# Reading a minibinder interface on an isoprenyl transferase

A helical methionine sat at the heart of this site on an isoprenyl transferase from the Patescibacteria group, surrounded by nonpolar side chains, arginines and glutamates. A 76-residue minibinder met it mainly through helices 3 and 4 and their connecting loop. All structures here were modeled, so read every binding effect as a prediction, not a measurement.

Target: MWNQFPALKAIPKDKFPAHLLIIPDGNGRWAKKLGKNPLEGHKKGAEVIKKVFNDLYKLPIKYVTVWGFSSDNWKRDQKEVTGLMRIFQQYLKNELRQLLKNDKKFIHLGRKDRLSQGLIKLIDDSEKETRNGKDGFFCLALDFGGEDQELRMMEKARRLPQNVSLTSSVLRSLRDGNGEIPPADLVIRTSGEQRLSGLGWLGDYAEFYVIKKLLPDADTQDFIQGILEYSKRERRFGGRKK

Starting binder: MSVIDKLDELLKDEDFKKNIDEILKILKDYLLKEKGVSEPRVEQNVAVVKYVLESSIRNHSKKAVLSFLKIVIEEN

The predicted pose of the binder on its target:
């Protein structure tokens, strides 16, 4: 890892993002460009993401999140959505061994009630099997949308007993991840897309880096470049200094 | 103009964070005086709206708050 990317050695550990979030984009366009079914693009993208994450797990990045399926993605063709659920199930099944090897805790972010039953069971089993991980978090955002998640948090708060004070700590615990997952520090998006929409609290304060390549054409070096760029940025919280 | 329309107008303002106290006052007064919601439940609704608005810098939270306000105001 470090020998393949020697520029990373120059970065102090505190200059790495604590939470890296990836928006994998461009699988459909890649498949269309090659005359392939969209699911072939999604399969290739999952292979690329797996390779990238195997490399990233060795970096001092405590939280790594992939946003695999947004609330808006339900608008896609039903055959594509069904095939995506199978791809996510296969991806998570294959990733579980690597998560255990790297002592990672698995967390699902998003709604479960609209996912396939096989995927729900695998998510629940994977969270249970990895619950004692001590060396960071891998988050899979499936059926996640920032607006929906905040509304679900607000509605959960309404169901608490009237004698419960709604402190910030209580409210954070009602978000997906049960208060364990901080907002992202760096969001990397593929396919040249310049917007950060839909993440809500996960993306509110993140630095943003765009990879112009479609996800199936990307590799670990492309994501390392985003981390290098992040390490050079001066961050402000609350606008206190320059 | 309905209470929802007034709250929506205050949320759509580019400087909506300057309107947070007014939004919370309108919500509190309406729930107490027009809906007869218990004071502890009103305080909870106000607290969660305050938290989301104060922690947000993006439009997605404003949409979630508006959806929540419709539920609370239109439901008994």
């Amino acid at each position: 890892m470090w020998n393949q990317f020697p520029a990373l050695k120059a970065i102090p550990k505190d200059k790495f993002p604590a939470h890296l979030l990836i928006i994998p984009d461009g699988n459909g366009r890649w498949a269309k460009k090659l005359g392939k079914n969209p699911l072939e693009g999604h399969k290739k993208g999952a292979e690329v993401i797996k390779k990238v994450f195997n490399d990233l797990y060795k970096l001092p990045i405590k939280y790594v999140t992939v946003w695999g399926f947004s609330s808006d993605n339900w608008k896609r063709d039903q055959k594509e959505v069904t095939g995506l659920m199978r791809i996510f199930q296969q991806y998570l099944k294959n990733e579980l061994r690597q998560l255990l090897k790297n002592d990672k805790k698995f967390i699902h972010l998003g709604r479960k009630d609209r996912l396939s039953q096989g995927l729900i069971k695998l998510i629940d089993d994977s969270e249970k099997e990895t619950r004692n991980g001590k060396d960071g978090f891998f988050c899979l955002a499936l059926d996640f949308g920032g607006e929906d998640q905040e509304l679900r948090m607000m509605e959960k708060a309404r169901r608490l007993p009237q004698n419960v004070s709604l402190t910030s700590s209580v409210l954070r615990s009602l978000r997906d991840g049960n208060g364990e997952i901080p907002p992202a520090d760096l969001v990397i998006r593929t396919s040249g897309e310049q917007r950060l929409s839909g993440l809500g609290w996960l993306g509110d304060y993140a630095e943003f880096y765009v990879i112009k390549k479609l996800l199936p054409d990307a590799d670990t070096q492309d994501f390392i470049q985003g981390i290098l760029e992040y390490s050079k940025r001066e961050r402000r919280f609350g606008g206190r200094k320059k | 103009m309905s209470v929802i329309d007034k709250l929506d107008e205050l949320l759509k303002d580019e400087d909506f964070k300057k309107n947070i106290d007014e939004i919370l006052k309108i919500l509190k007064d309406y729930l107490l005086k027009e809906k007869g919601v218990s004071e502890p439940r009103v305080e909870q609704n106000v607290a969660v709206v305050k938290y989301v608005l104060e922690s947000s810098i993006r439009n997605h939270s404003k949409k979630a708050v508006l959806s929540f306000l419709k539920i609370v105001i239109e439901e008994n």

Each variant was built on the baseline, meaning the best design so far. Below, residues numbered up to 76 belong to the binder and higher numbers to the target.

## V52P

Binder Val52, in helix 3, rested on the target's central Met154. V52P likely made a far looser binder than the baseline. Proline still reached Met154, but Ser38, Arg41 and Gln44 lost hydrogen bonds to the target's Leu160–Val164 loop, perhaps because proline distorted the helix.

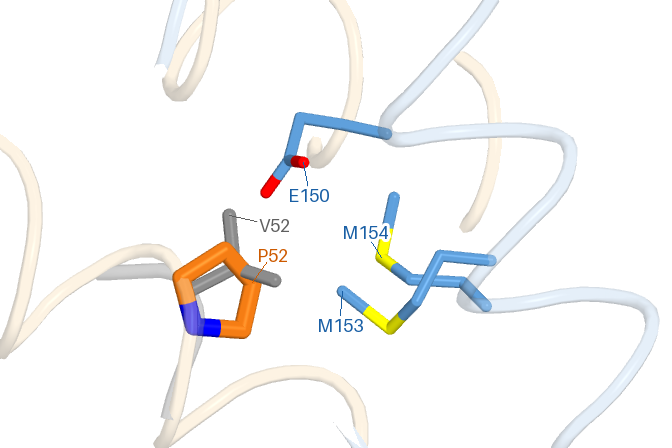
V52P beside target Met153 and Met154, with the old side chain gray, the new one orange and target residues blue. In every panel, a dashed line is a polar contact in that particular model; the description keeps to bonds found in a majority of the models.

## R58V/V72S

Loop residue Arg58 grazed target Leu196, Gly203 and Asp204, while Val72 in helix 4 leaned on Arg158. On this target, the pair was a probable impairment. Val58 only brushed Asp204, and Ser72 scarcely reached Arg158. Lost packing at Arg158 may have mattered, though neither substitution was tested alone.

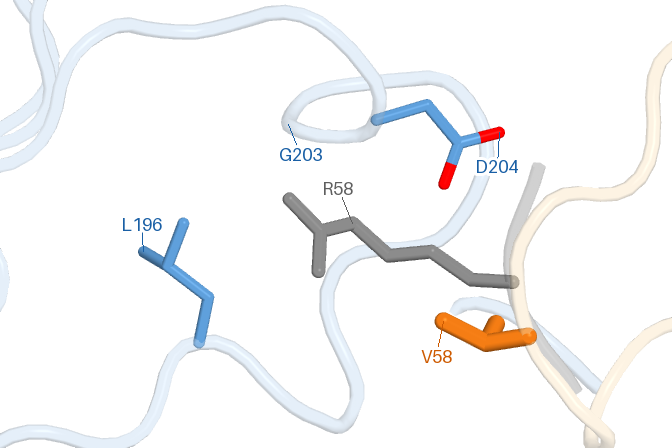
R58V near target Leu196, Gly203 and Asp204.

## Q44L

Gln44, in helix 3, hydrogen-bonded to the target backbone at Pro161 and Val164 and touched Gln162 and Leu166. Q44L went down as a large predicted regression from the baseline. No reliable pose emerged, possibly because leucine's side chain cannot form those bonds.

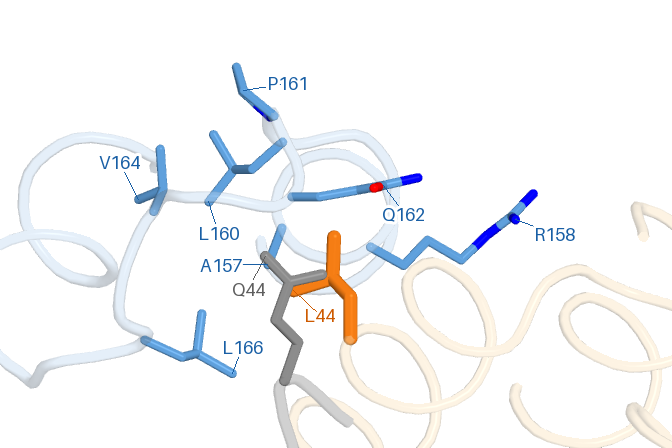
Q44L among target Pro161, Gln162, Val164 and Leu166.

## A64M

Ala64, in helix 4, nestled against target Glu147, Glu150 and Leu151. A64M was predicted to loosen binding greatly. The variant could not be placed with confidence, suggesting too little room for a long side chain.

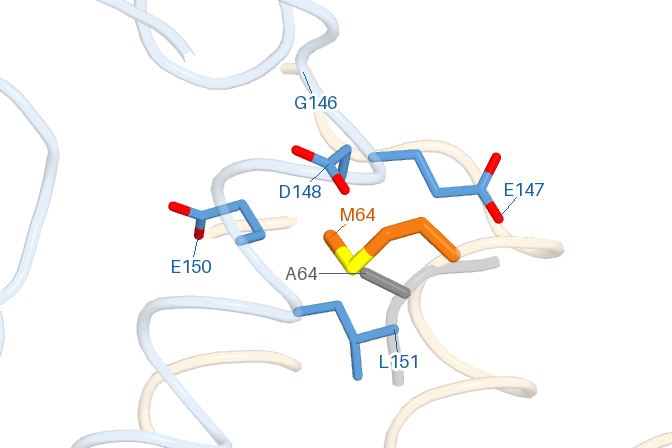
A64M laid onto the earlier pose, beside target Glu147, Glu150 and Leu151.

## I57M

Ile57, in the connecting loop, lay against target Asp204 and Tyr205. The substitution was a probable impairment, and a severe one. Without a dependable pose, there were no contacts to explain why.

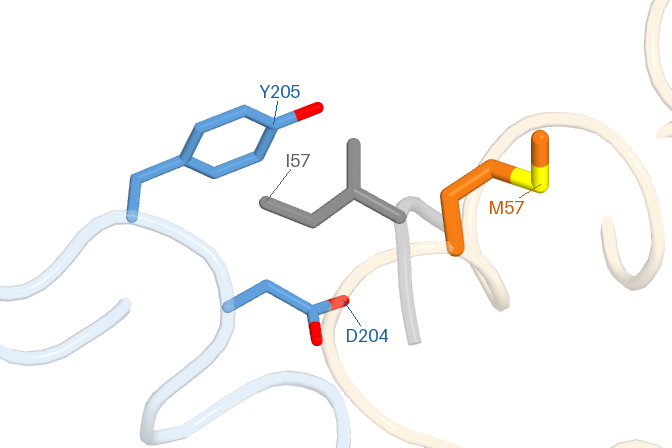
I57M laid onto the earlier pose, beside target Asp204 and Tyr205.

## A64L/V65I

Ala64 faced target Glu147, Glu150 and Leu151, and its neighbor Val65 touched Met154. This entry was a steep computed regression, with no trustworthy pose. Crowding at position 64 would fit A64M too, although Ile65 may have contributed.

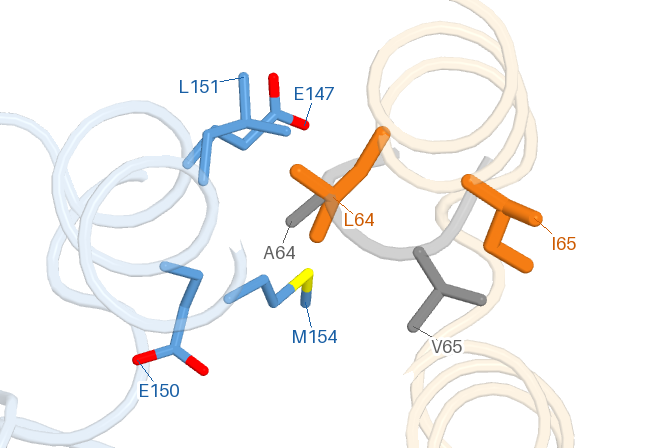
A64L/V65I with target Glu147, Glu150, Leu151 and Met154.

## A47Q/F68M

Ala47 in helix 3 skimmed target Leu166 and Leu171, while Phe68 in helix 4 covered Met154 and Arg158. Together the substitutions likely made the binder much looser. Gln47 reached Leu166, and Met68 touched Leu151 and Met154 but left Arg158. Gln44 switched its backbone partner from Val164 to Leu160, and Val48 lost Leu171. Removing the ring against Arg158 was one plausible cost.

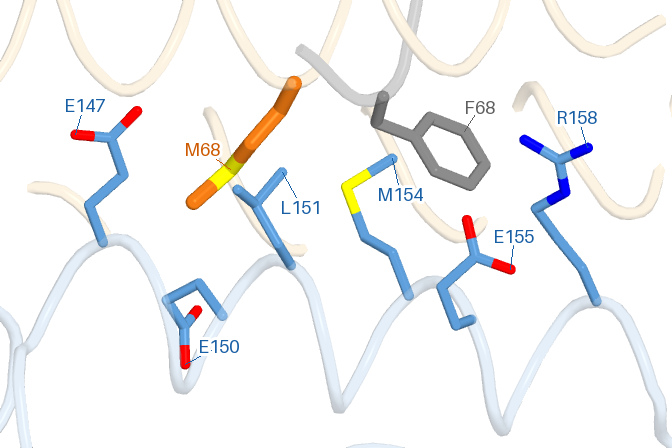
F68M near target Leu151, Met154 and Arg158.

## Y51F

Tyr51, in helix 3, sat among target Met153, Ser168, Leu171 and Arg175, hydrogen-bonding to the last. Y51F was a probable improvement and became the baseline. Phenylalanine gave up that bond, kept the packing and added Arg172. Elsewhere, Val48 gained Met153, His60 bonded to the Gly200 backbone, and Ala64 lost Glu150. In this partly nonpolar pocket, the hydroxyl may not have repaid the cost of shedding its water.

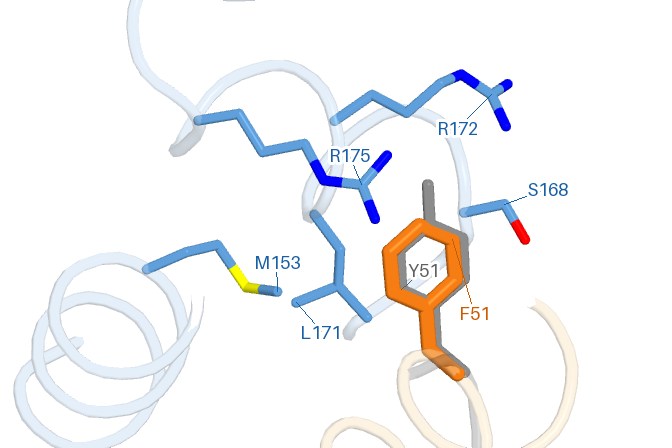
Y51F among target Met153, Ser168, Leu171, Arg172 and Arg175.

## Q44T/I57K

Gln44 held the target backbone at Pro161 and Val164, and Ile57 touched Asp204 and Tyr205. The pair registered essentially no predicted change, so the baseline stayed. Thr44 kept only Leu166, and Ser38 and Arg41 also lost bonds to the nearby loop. However, Lys57 retained its packing, the backbones of Lys57 and Arg58 bonded to Asp204, and Asn45 bonded to Arg158. These gains may have offset the losses.

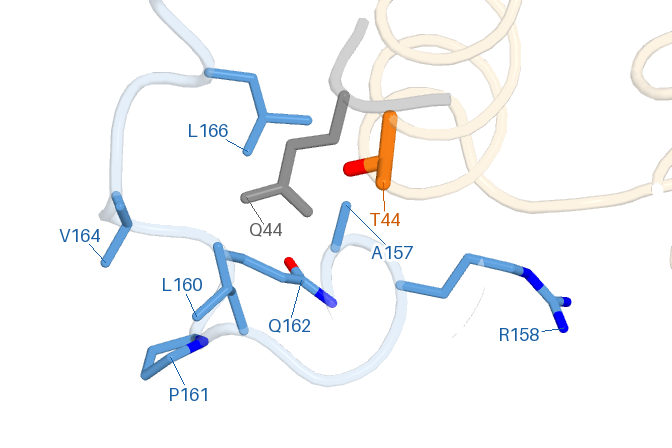
Q44T near target Pro161, Gln162, Val164 and Leu166.

## I57V/K63R

Ile57 contacted target Asp204 and Tyr205, and Lys63 in helix 4 lay along Glu147. The variant was likely neither tighter nor looser and was not kept. Val57 preserved the loop contacts, while Arg63 added a salt bridge to Glu147. Such bridges often yield little when water competes for the charges.

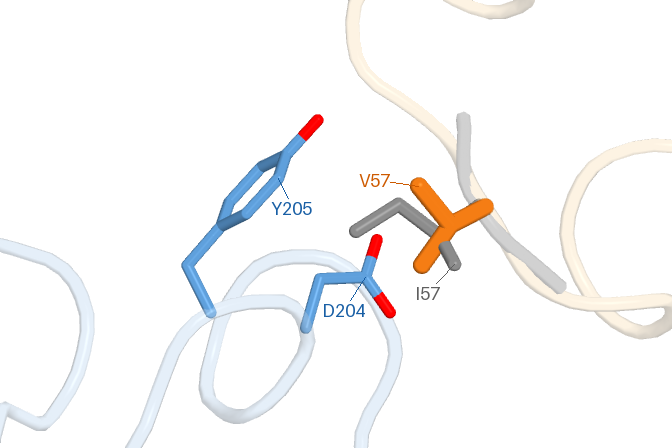
I57V beside target Asp204 and Tyr205.

## Q44A/F68M

Gln44 bonded to target Pro161 and Val164, while Phe68 spanned Met154 and Arg158. The probable result was a major impairment. No convincing pose was found. Alanine cannot replace glutamine's hydrogen bonds, and F68M had appeared in another poor variant, so either or both could have been responsible.

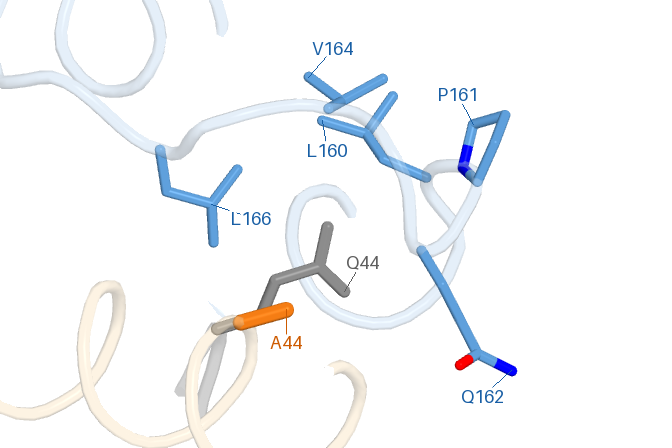
Q44A laid onto the earlier pose, near target Pro161, Gln162 and Val164.

## F51V

Phe51 touched target Met153, Ser168, Leu171, Arg172 and Arg175. F51V came out about level with the baseline in the predictions, and phenylalanine stayed. Valine met Leu166, Thr167 and Leu171. Gln44 and Val48 gained contact with Arg158, while Ser38 and Arg41 released Gln162. The interface apparently adjusted to a smaller nonpolar residue.

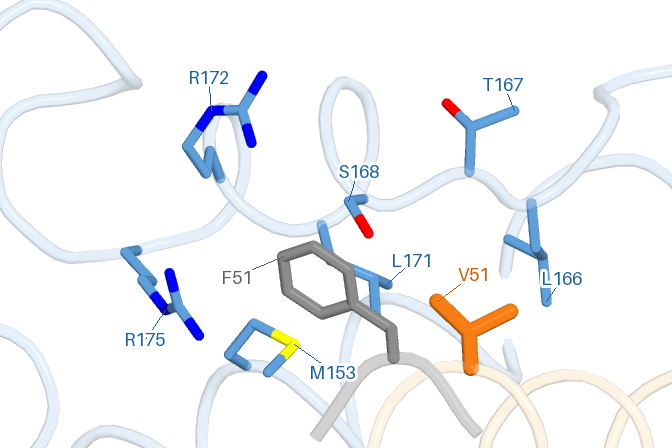
F51V among target Met153, Leu166, Thr167, Leu171 and Arg175.

## N45Y/I57Q

Asn45, in helix 3, hardly reached target Arg158, and Ile57 rested on Asp204 and Tyr205. N45Y/I57Q was predicted to make a tighter binder and was carried forward. Tyr45 packed against Arg158, while Gln57 kept the loop packing and bonded through its backbone to Asp204. His60 lost its Gly146 and Gly200 contacts. Aromatic rings pair well with arginine, but either substitution could have supplied the gain.

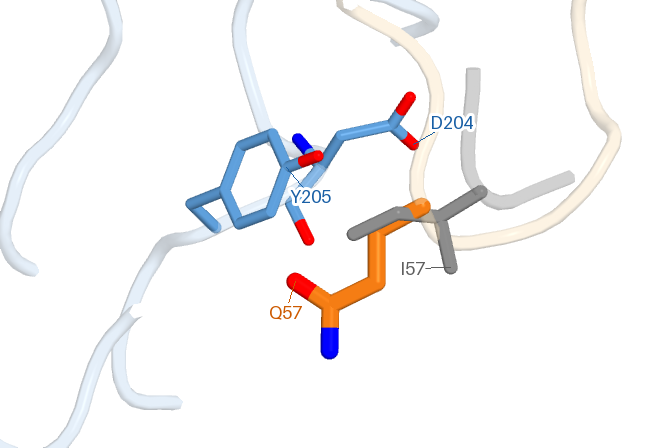
I57Q beside target Asp204 and Tyr205.

## V48I/R58G

Val48, in helix 3, touched target Met154 and Leu171. Arg58 now leaned on Asp204 and bonded to the backbone there and at Ala206. The pair was a probable improvement and became the baseline. Ile48 contacted Met154, Ala157 and Leu166, while Gly58 had no lasting partner. Ser56 gained Trp201 and His60 gained Glu147 and Gly198, though Ala64 lost Leu151. Fuller nonpolar packing, a more pliable loop, or both may have helped.

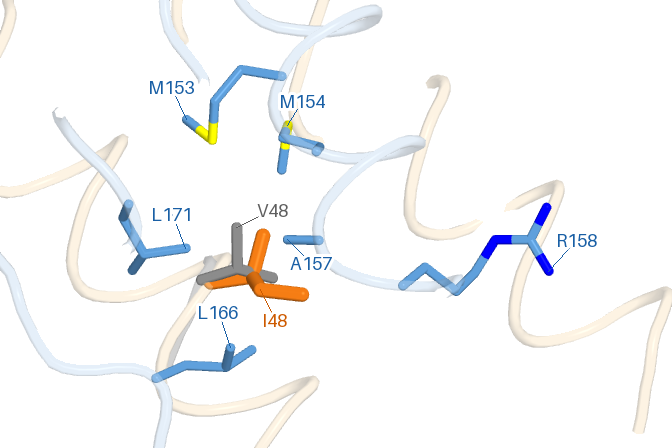
V48I among target Met154, Ala157, Leu166 and Leu171.

## S55E/H60Y

Ser55, ending helix 3, hydrogen-bonded to target Arg175. His60, in helix 4, touched Glu147 and bonded to the Gly198 backbone. This entry was a large predicted regression and was dropped. The binder shifted, neither new residue held a stable contact, and Ser56 and Ala64 lost Trp201 and Glu147, respectively. One or both larger side chains may not have fitted.

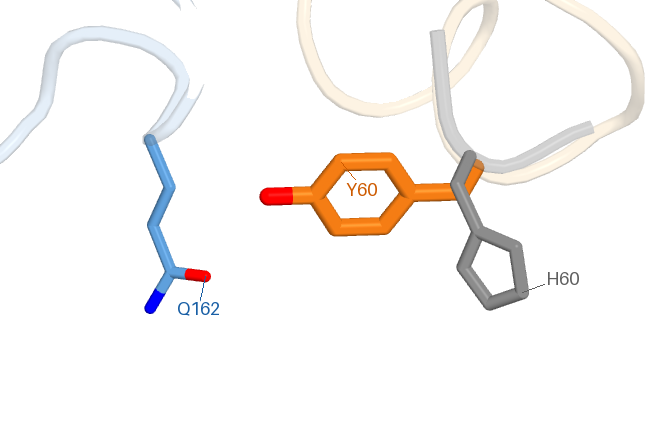
H60Y with the earlier binder laid onto the new pose, showing target Gln162.

## What this target wants from a binder

The best design carried N45Y/V48I/Y51F/I57Q/R58G. It was predicted to be far better than the start, with a confidently modeled interface.

Final binder: MSVIDKLDELLKDEDFKKNIDEILKILKDYLLKEKGVSEPRVEQYVAIVKFVLESSQGNHSKKAVLSFLKIVIEEN

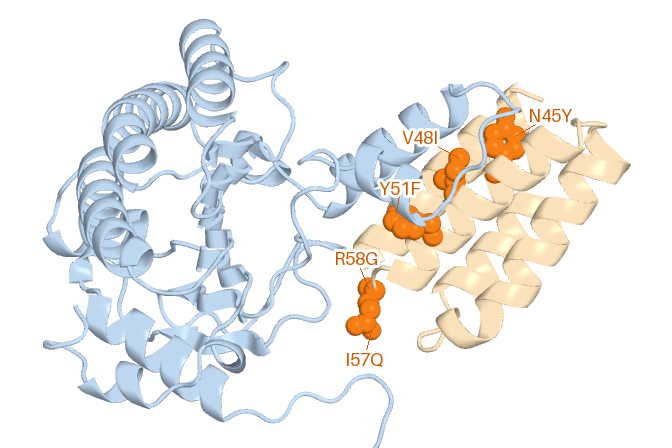
The final complex, with the target pale blue, the binder pale orange and the substituted side chains as orange spheres.

The predictions favored a nonpolar center, with binder Ile48, Val52 and Phe68 around target Met154. Position 51 did better with phenylalanine than tyrosine, and valine served about as well. Target Arg158 was met by the rings of Tyr45 and Phe68 and a salt bridge from Glu75.

At the edges, the favored design used hydrogen bonds: Ser38, Arg41 and Gln44 to the loop around target Gln162, Ser55 to Arg175, the Gln57 backbone to Asp204, and His60 to Gly198. In paired substitutions, position 57 also tolerated lysine or valine, position 44 threonine, and position 58 glycine.

The models argued against proline at 52, leucine at 44, methionine at 57 and bulk at 64. Replacing Ser55, His60, Phe68 or Val72 also looked risky, though that evidence came only from combined substitutions.